A binder for this site on a DUF47 domain-containing protein from Hyphomicrobiales has to handle two kinds of chemistry at once. Leucines and isoleucines on the helices offer nonpolar surface to cover, but they lie among charged side chains, next to an acidic loop, and charges are costly to bury without a partner.

Target sequence: MDVKYPNARGHFFSAVRTLATSSDSIQTRLIEASDSILAVTLDEFEGDIELKIKFARILDLLAVDRDDIEIAAVENAAHMSDIDAIKLAELICEFFYDLW

Starting nanobody (VHH): QVQLQESGGGLVQAGGSLRLSCTTSGFTVSSYYMSWFRQAPGEEREFVGAIYVPLGYTDYADSVKGRFTISRDNAKNTFYLQMNSLKTEDTAVYYCARPGDLDNIDEPLVWGQGTQVTVSS

A model of the two together, with the target as the first chain:
Amino acid sequence: MDVKYPNARGHFFSAVRTLATSSDSIQTRLIEASDSILAVTLDEFEGDIELKIKFARILDLLAVDRDDIEIAAVENAAHMSDIDAIKLAELICEFFYDLW
Amino acid sequence: QVQLQESGGGLVQAGGSLRLSCTTSGFTVSSYYMSWFRQAPGEEREFVGAIYVPLGYTDYADSVKGRFTISRDNAKNTFYLQMNSLKTEDTAVYYCARPGDLDNIDEPLVWGQGTQVTVSS
């Protein structure tokens, strides 16, 4: 049996590990985690509309109202309040759990 | 109060076209993901298609590919479903749906009330 969502599981594990183990600010940790998150594509979740929606919510929070999602993610994370950044980190962990 | 409102439904002959609109209001978080579903009498709600604008991502059910197109207006508050080459099998109530606000990642989609599309032969 093939492993489900192998690319997403690997990249979100890397994101969660960064969030949990770095000594940098939560904003810096989110910037680093965003590289892994943005390596995941909506196409991997074909057949699971609910996972697509949840992933899109994470993308919306990372790339607020911008067309260049990678640049927007770095800029947005750098300016997040601690409260908003912790909430986003929590959502990333919850999504990782849902991948399994 | 968050709201989605569909409009543009009606009666159309097979082979015709309709354009449905979905207007959103009351949300505190922007969402670039929008989906359309439909439900015929006695059937379960069926996925029609979705768009995620920042990535240029679209996805369509096989039954509508090449005939239906989802888009967003430049003002970013209205999504459209352009339906061409309509068939009697497309008769259904059409719903738009988007993710809820930030704090509701596990919540169901927020749905509109639906608009009736009837395709006559």

All structures and binding outcomes here were computed, not measured. Numbering is sequential along each chain and follows no antibody scheme. Each variant was compared with the parent sequence, meaning the best design at that point.

The Tyr52Leu variant was predicted to be a weaker binder than the parent sequence. In CDR2, Tyr52 had rested against target Leu42, Ala56 and Leu59 and hydrogen-bonded to target Asp60. Leucine lacks both ring and hydroxyl, a plausible cause, but the variant could not be placed reliably on the target.

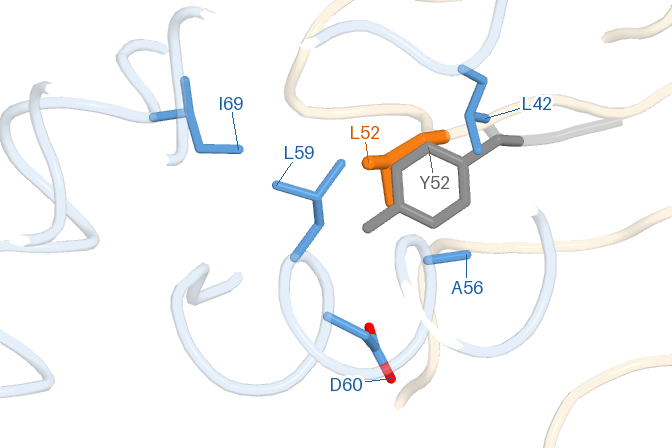
Tyr52Leu near target Leu42, Ala56, Leu59 and Asp60, with the old side chain gray, the new one orange and target residues blue. The close-ups each come from a single predicted structure, whose polar contacts are dashed; the text follows the consensus of the predictions, so the two can differ.

Ser31Lys greatly destabilized the modelled complex. This CDR1 serine had hydrogen-bonded to target Asp60. A lysine might seem a natural partner for aspartate, but it may have been too long here; no dependable binding geometry emerged to check that.

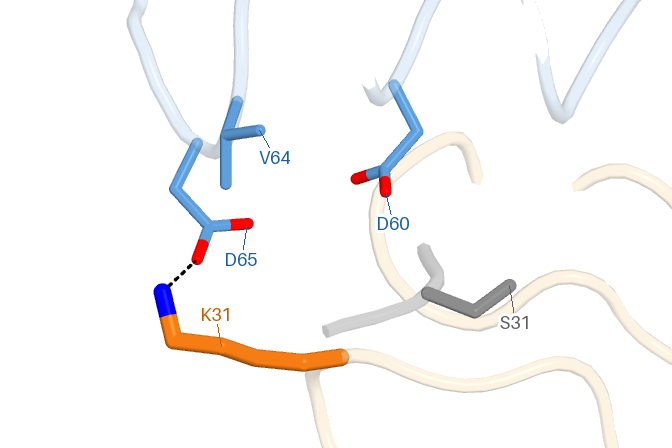
Ser31Lys beside target Asp60, Val64 and Asp65.

In this binder, Gly100Ala sharply reduced predicted binding. Gly100 in CDR3 had only grazed target Arg57, and the variant's placement was uncertain. Such a large cost for one methyl group suggests that the loop needed glycine's small size or backbone freedom.

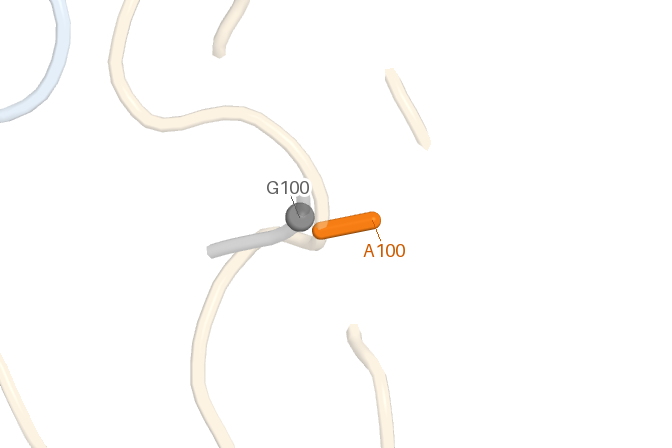
Gly100Ala laid onto the earlier design's pose, with no target residue close enough to draw.

The Asp101Gly variant was a stronger predicted binder and became the parent sequence. Either residue at this CDR3 position made a backbone hydrogen bond to target Arg57. Elsewhere, binder Val29 and Pro54 gained contact with target Leu61 and Ile69, respectively, and binder Tyr32 bonded to the backbone of target Arg66. In exchange, binder Tyr52 let go of target Ala56 and Asp60, and binder Ile105 of target Lys54. Removing a charge or freeing the loop may have let the interface settle better.

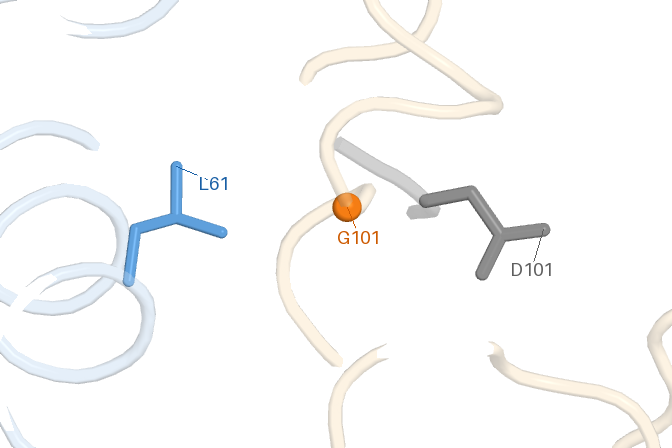
Asp101Gly with target Leu61.

Tyr32Lys strongly destabilized the computed complex. Tyr32 in CDR1 had lain against target Asp65, hydrogen-bonded to the backbone of target Asp65 and Arg66, and used its own backbone to bond to target Asp60. Lysine merely brushed the two aspartates, so its positive charge apparently found no useful partner.

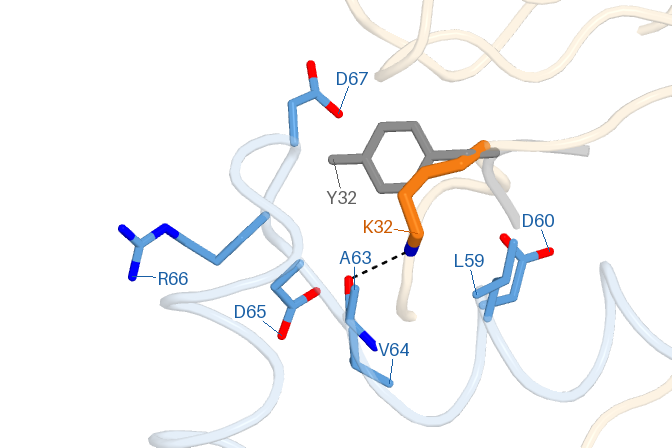
Tyr32Lys near target Asp60, Asp65 and Arg66.

Pro54Ala boosted predicted binding and was carried forward. The CDR2 proline had contacted target Ile69, whereas alanine only skimmed target Arg66. However, binder Tyr52 gained a hydrogen bond to the backbone of target Asp60, and binder Leu102 and Ile105 engaged target Lys87, while binder Val29, Tyr33 and Tyr57 gave up some packing. The benefit may have been indirect, through release of proline's backbone constraint.

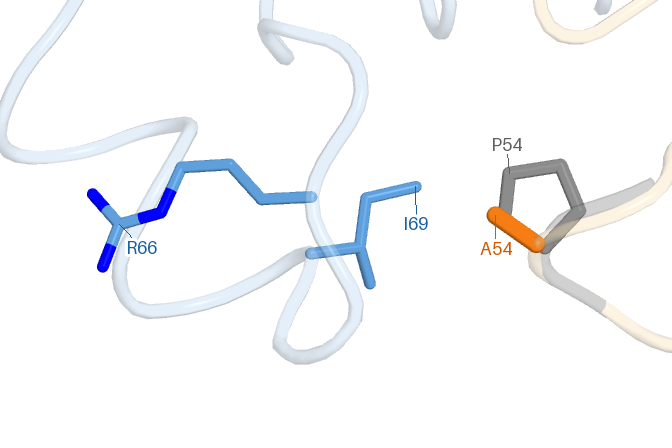
Pro54Ala beside target Arg66 and Ile69.

The Leu102Tyr variant, set against the parent sequence, was a roughly equivalent binder in the prediction and was not kept. Tyrosine preserved this CDR3 leucine's contacts with target Leu61, Asp84 and Lys87, reached target Met80 and hydrogen-bonded to the backbone of target Leu61. Binder Val29 and Tyr33 recovered packing, but binder Gly101 lost its bond to target Arg57, perhaps offsetting the gains.

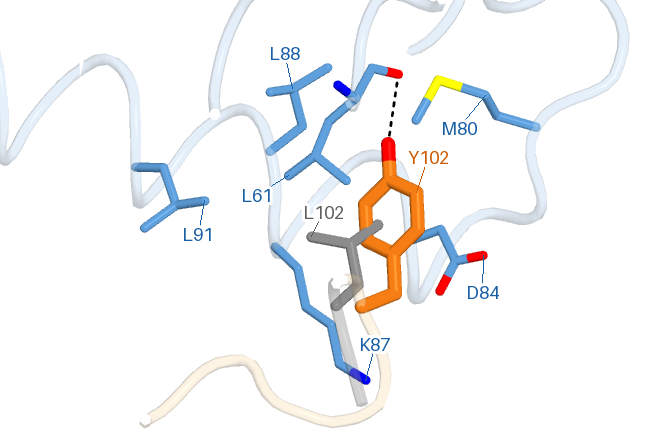
Leu102Tyr among target Leu61, Met80, Asp84 and Lys87.

Tyr32Leu left the modelled stability of the complex about unchanged, so tyrosine stayed. Leucine gave up the packing and hydrogen bonds along target Ala63 to Arg66 and kept only faint contact with target Asp60. The contacts do not explain why this cost so little.

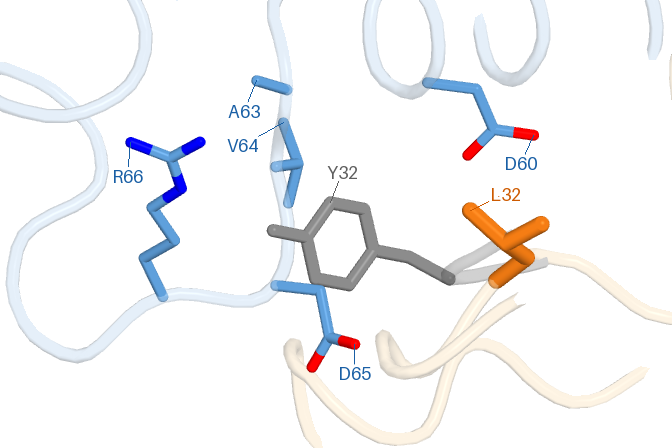
Tyr32Leu with target Asp60 and Ala63 to Arg66.

Tyr32Asn improved computed binding and entered the parent sequence. Asparagine also gave up tyrosine's contacts with the target loop, but retained the backbone hydrogen bond to target Asp60, and binder Ala54 now met target Ile69. A small, neutral polar residue may suit this charged edge better than a ring.

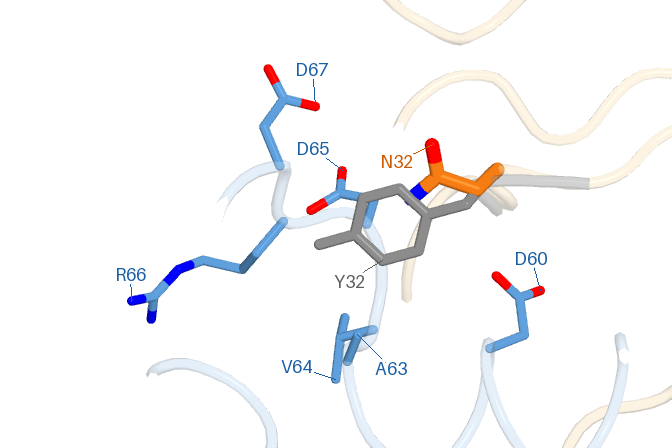
Tyr32Asn with target Asp60 and Ala63 to Asp67.

The Tyr52Val variant was predicted to be a far weaker binder. Tyrosine had spanned target Leu42, Ala56 and Leu59, while valine scarcely reached Leu42. It was probably too short to cover this nonpolar patch.

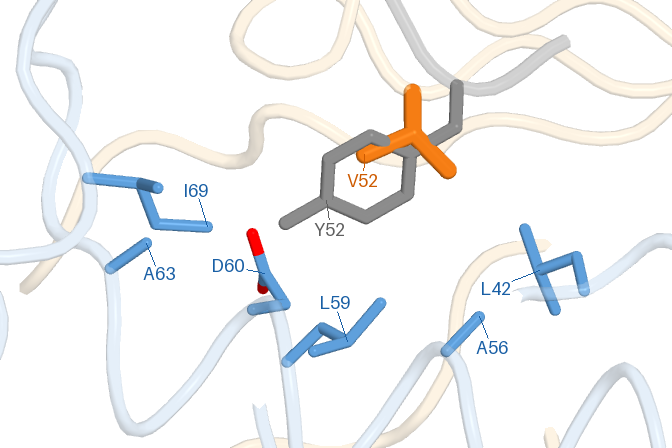
Tyr52Val facing target Leu42, Ala56 and Leu59.

Asp59Glu destabilized the predicted complex. Both acids at this CDR2 position formed a salt bridge with target Lys52 while sitting near the like-charged target Glu46. Binder Tyr52 and Pro99 gained contacts, but binder Arg98 lost its salt bridge to target Asp60, and binder Leu102 left target Leu88. Accommodating the extra methylene may have shifted the binder.

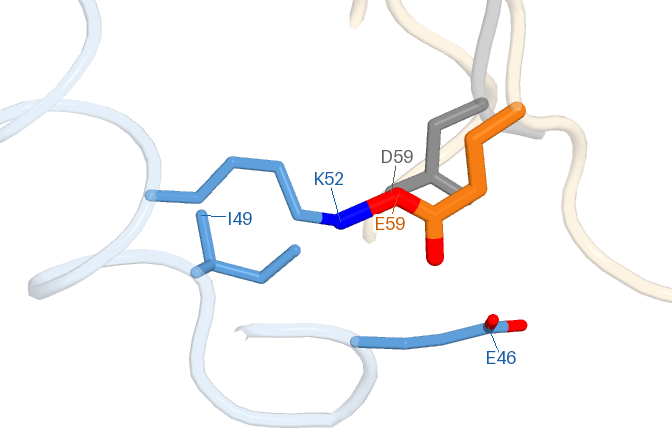
Asp59Glu near target Glu46, Ile49 and Lys52.

Tyr57Glu greatly reduced modelled binding. The CDR2 tyrosine had covered target Leu42 and hydrogen-bonded to target Lys52. Glutamate made only glancing contact with the former and no salt bridge with the latter. Binder Leu55 switched from target Ile69 to Leu42 and Leu59, and binder Tyr52 lost target Leu59. An acid probably made a poor substitute beside nonpolar surface and target Asp43.

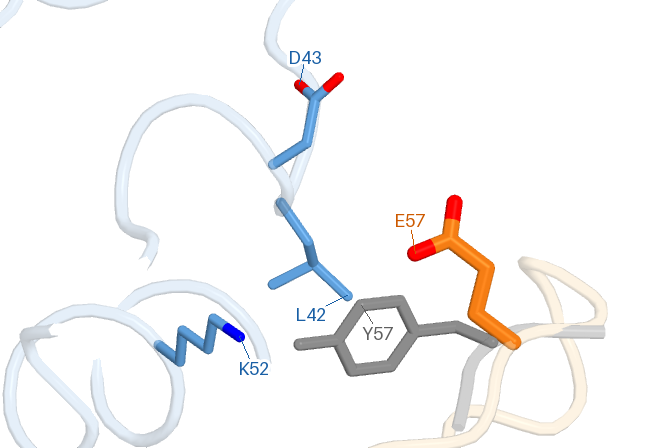
Tyr57Glu beside target Leu42, Asp43 and Lys52.

The Gly100Tyr variant was computed to be a much weaker binder than the parent sequence. The backbone hydrogen bond that Gly100 now made to target Arg57 survived, but binder Glu107 lost its own bond to that arginine, and binder Leu102 lost target Leu88. As with alanine, adding a side chain may have disturbed the shape of CDR3.

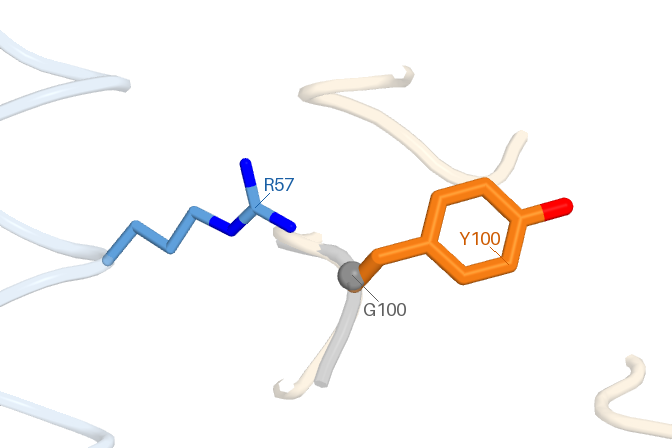
Gly100Tyr with target Arg57.

Ala54Gly destabilized the modelled complex. Alanine had nestled against target Asp67 and Ile69, whereas glycine held no lasting contact. Binder Tyr52 gained a hydrogen bond to target Asp60 as binder Arg98 lost its salt bridge there. The methyl group seems to have supplied useful packing or restraint.

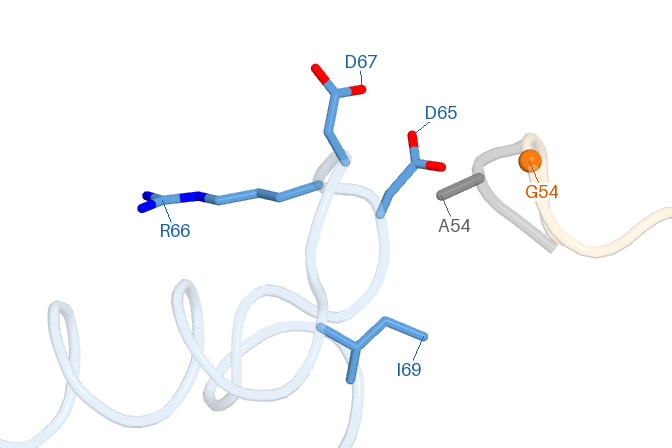
Ala54Gly near target Asp67 and Ile69.

Ala54Met reduced predicted binding. Methionine lay against target Ala63, Arg66 and Ile69, but the same exchange occurred at target Asp60, and binder Leu102 lost target Leu88. Local bulk apparently came at the expense of CDR3 contacts.

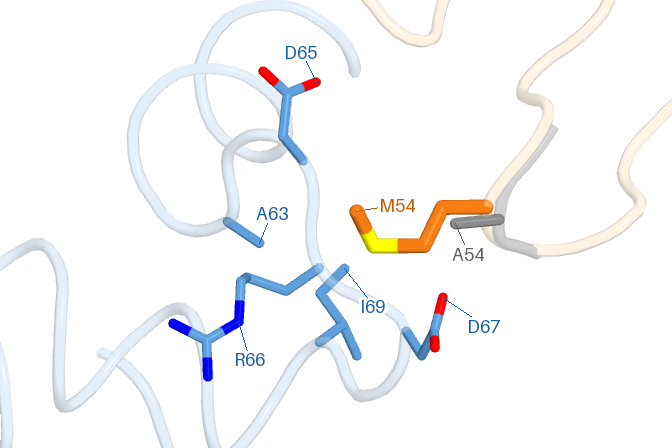
Ala54Met among target Ala63, Arg66 and Ile69.

The Tyr52Phe variant was a weaker binder in the prediction. Phenylalanine kept the contacts with target Leu42, Ala56 and Leu59 and added target Asp60 and Ile69, so lost packing was not the explanation. The hydroxyl seems to have mattered, although its bond to target Asp60 came and went across designs and was absent in this parent sequence.

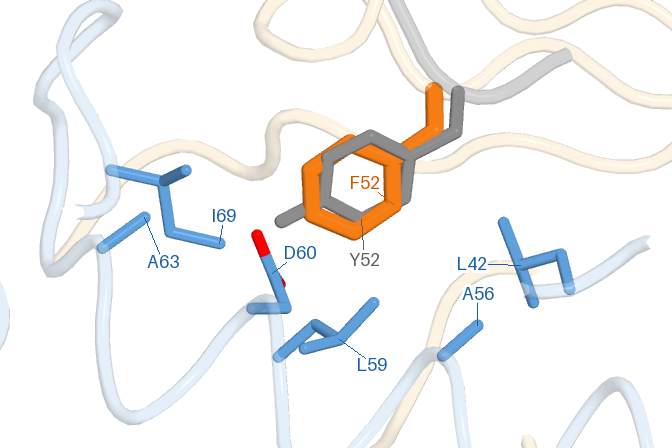
Tyr52Phe facing target Leu42, Ala56, Leu59, Asp60 and Ile69.

Asn32Ile destabilized the computed complex. The backbone hydrogen bond to target Asp60 faded to a marginal contact, binder Tyr52 lost target Leu59, and binder Leu55 lost target Ile69. Leucine had shed the same bond without penalty against tyrosine, so the disturbed CDR2 packing may also have contributed.

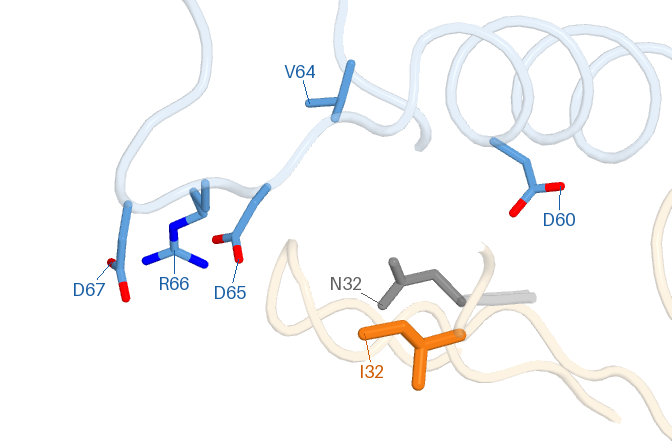
Asn32Ile near target Asp60 and Val64 to Asp67.

The best design overall was Tyr32Asn/Pro54Ala/Asp101Gly, which was predicted to bind far better than the start and had a confidently modelled interface.

Final sequence: QVQLQESGGGLVQAGGSLRLSCTTSGFTVSSNYMSWFRQAPGEEREFVGAIYVALGYTDYADSVKGRFTISRDNAKNTFYLQMNSLKTEDTAVYYCARPGGLDNIDEPLVWGQGTQVTVSS

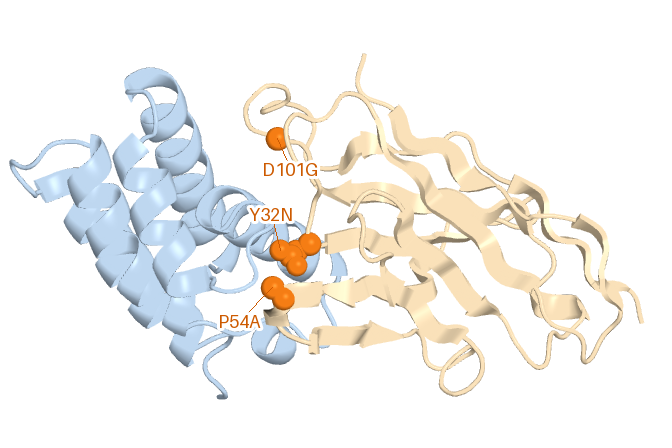
The final complex, with the target pale blue, the binder pale orange and the Tyr32Asn/Pro54Ala/Asp101Gly side chains as orange spheres.

Taken together, the predictions favored aromatic cover for the target's nonpolar patch: binder Tyr52, hydroxyl included, over target Leu42, Ala56 and Leu59, and binder Tyr57 at target Leu42 and Lys52. They favored short polar partners for the nearby charges, with binder Ser31 and Asn32 joining Arg98 at target Asp60, and binder Asp59 paired with target Lys52. In CDR3 they favored glycine at 100 and 101, within a stretch of backbone that hydrogen-bonded to target Arg57, while either leucine or tyrosine served at 102. At binder position 54, alanine was preferred to proline, glycine and methionine. The binder edits they disfavored included lysine at 31 or 32 despite the acidic surroundings, aliphatic residues at 52, glutamate at 57 or 59, and either a small or a large side chain at 100.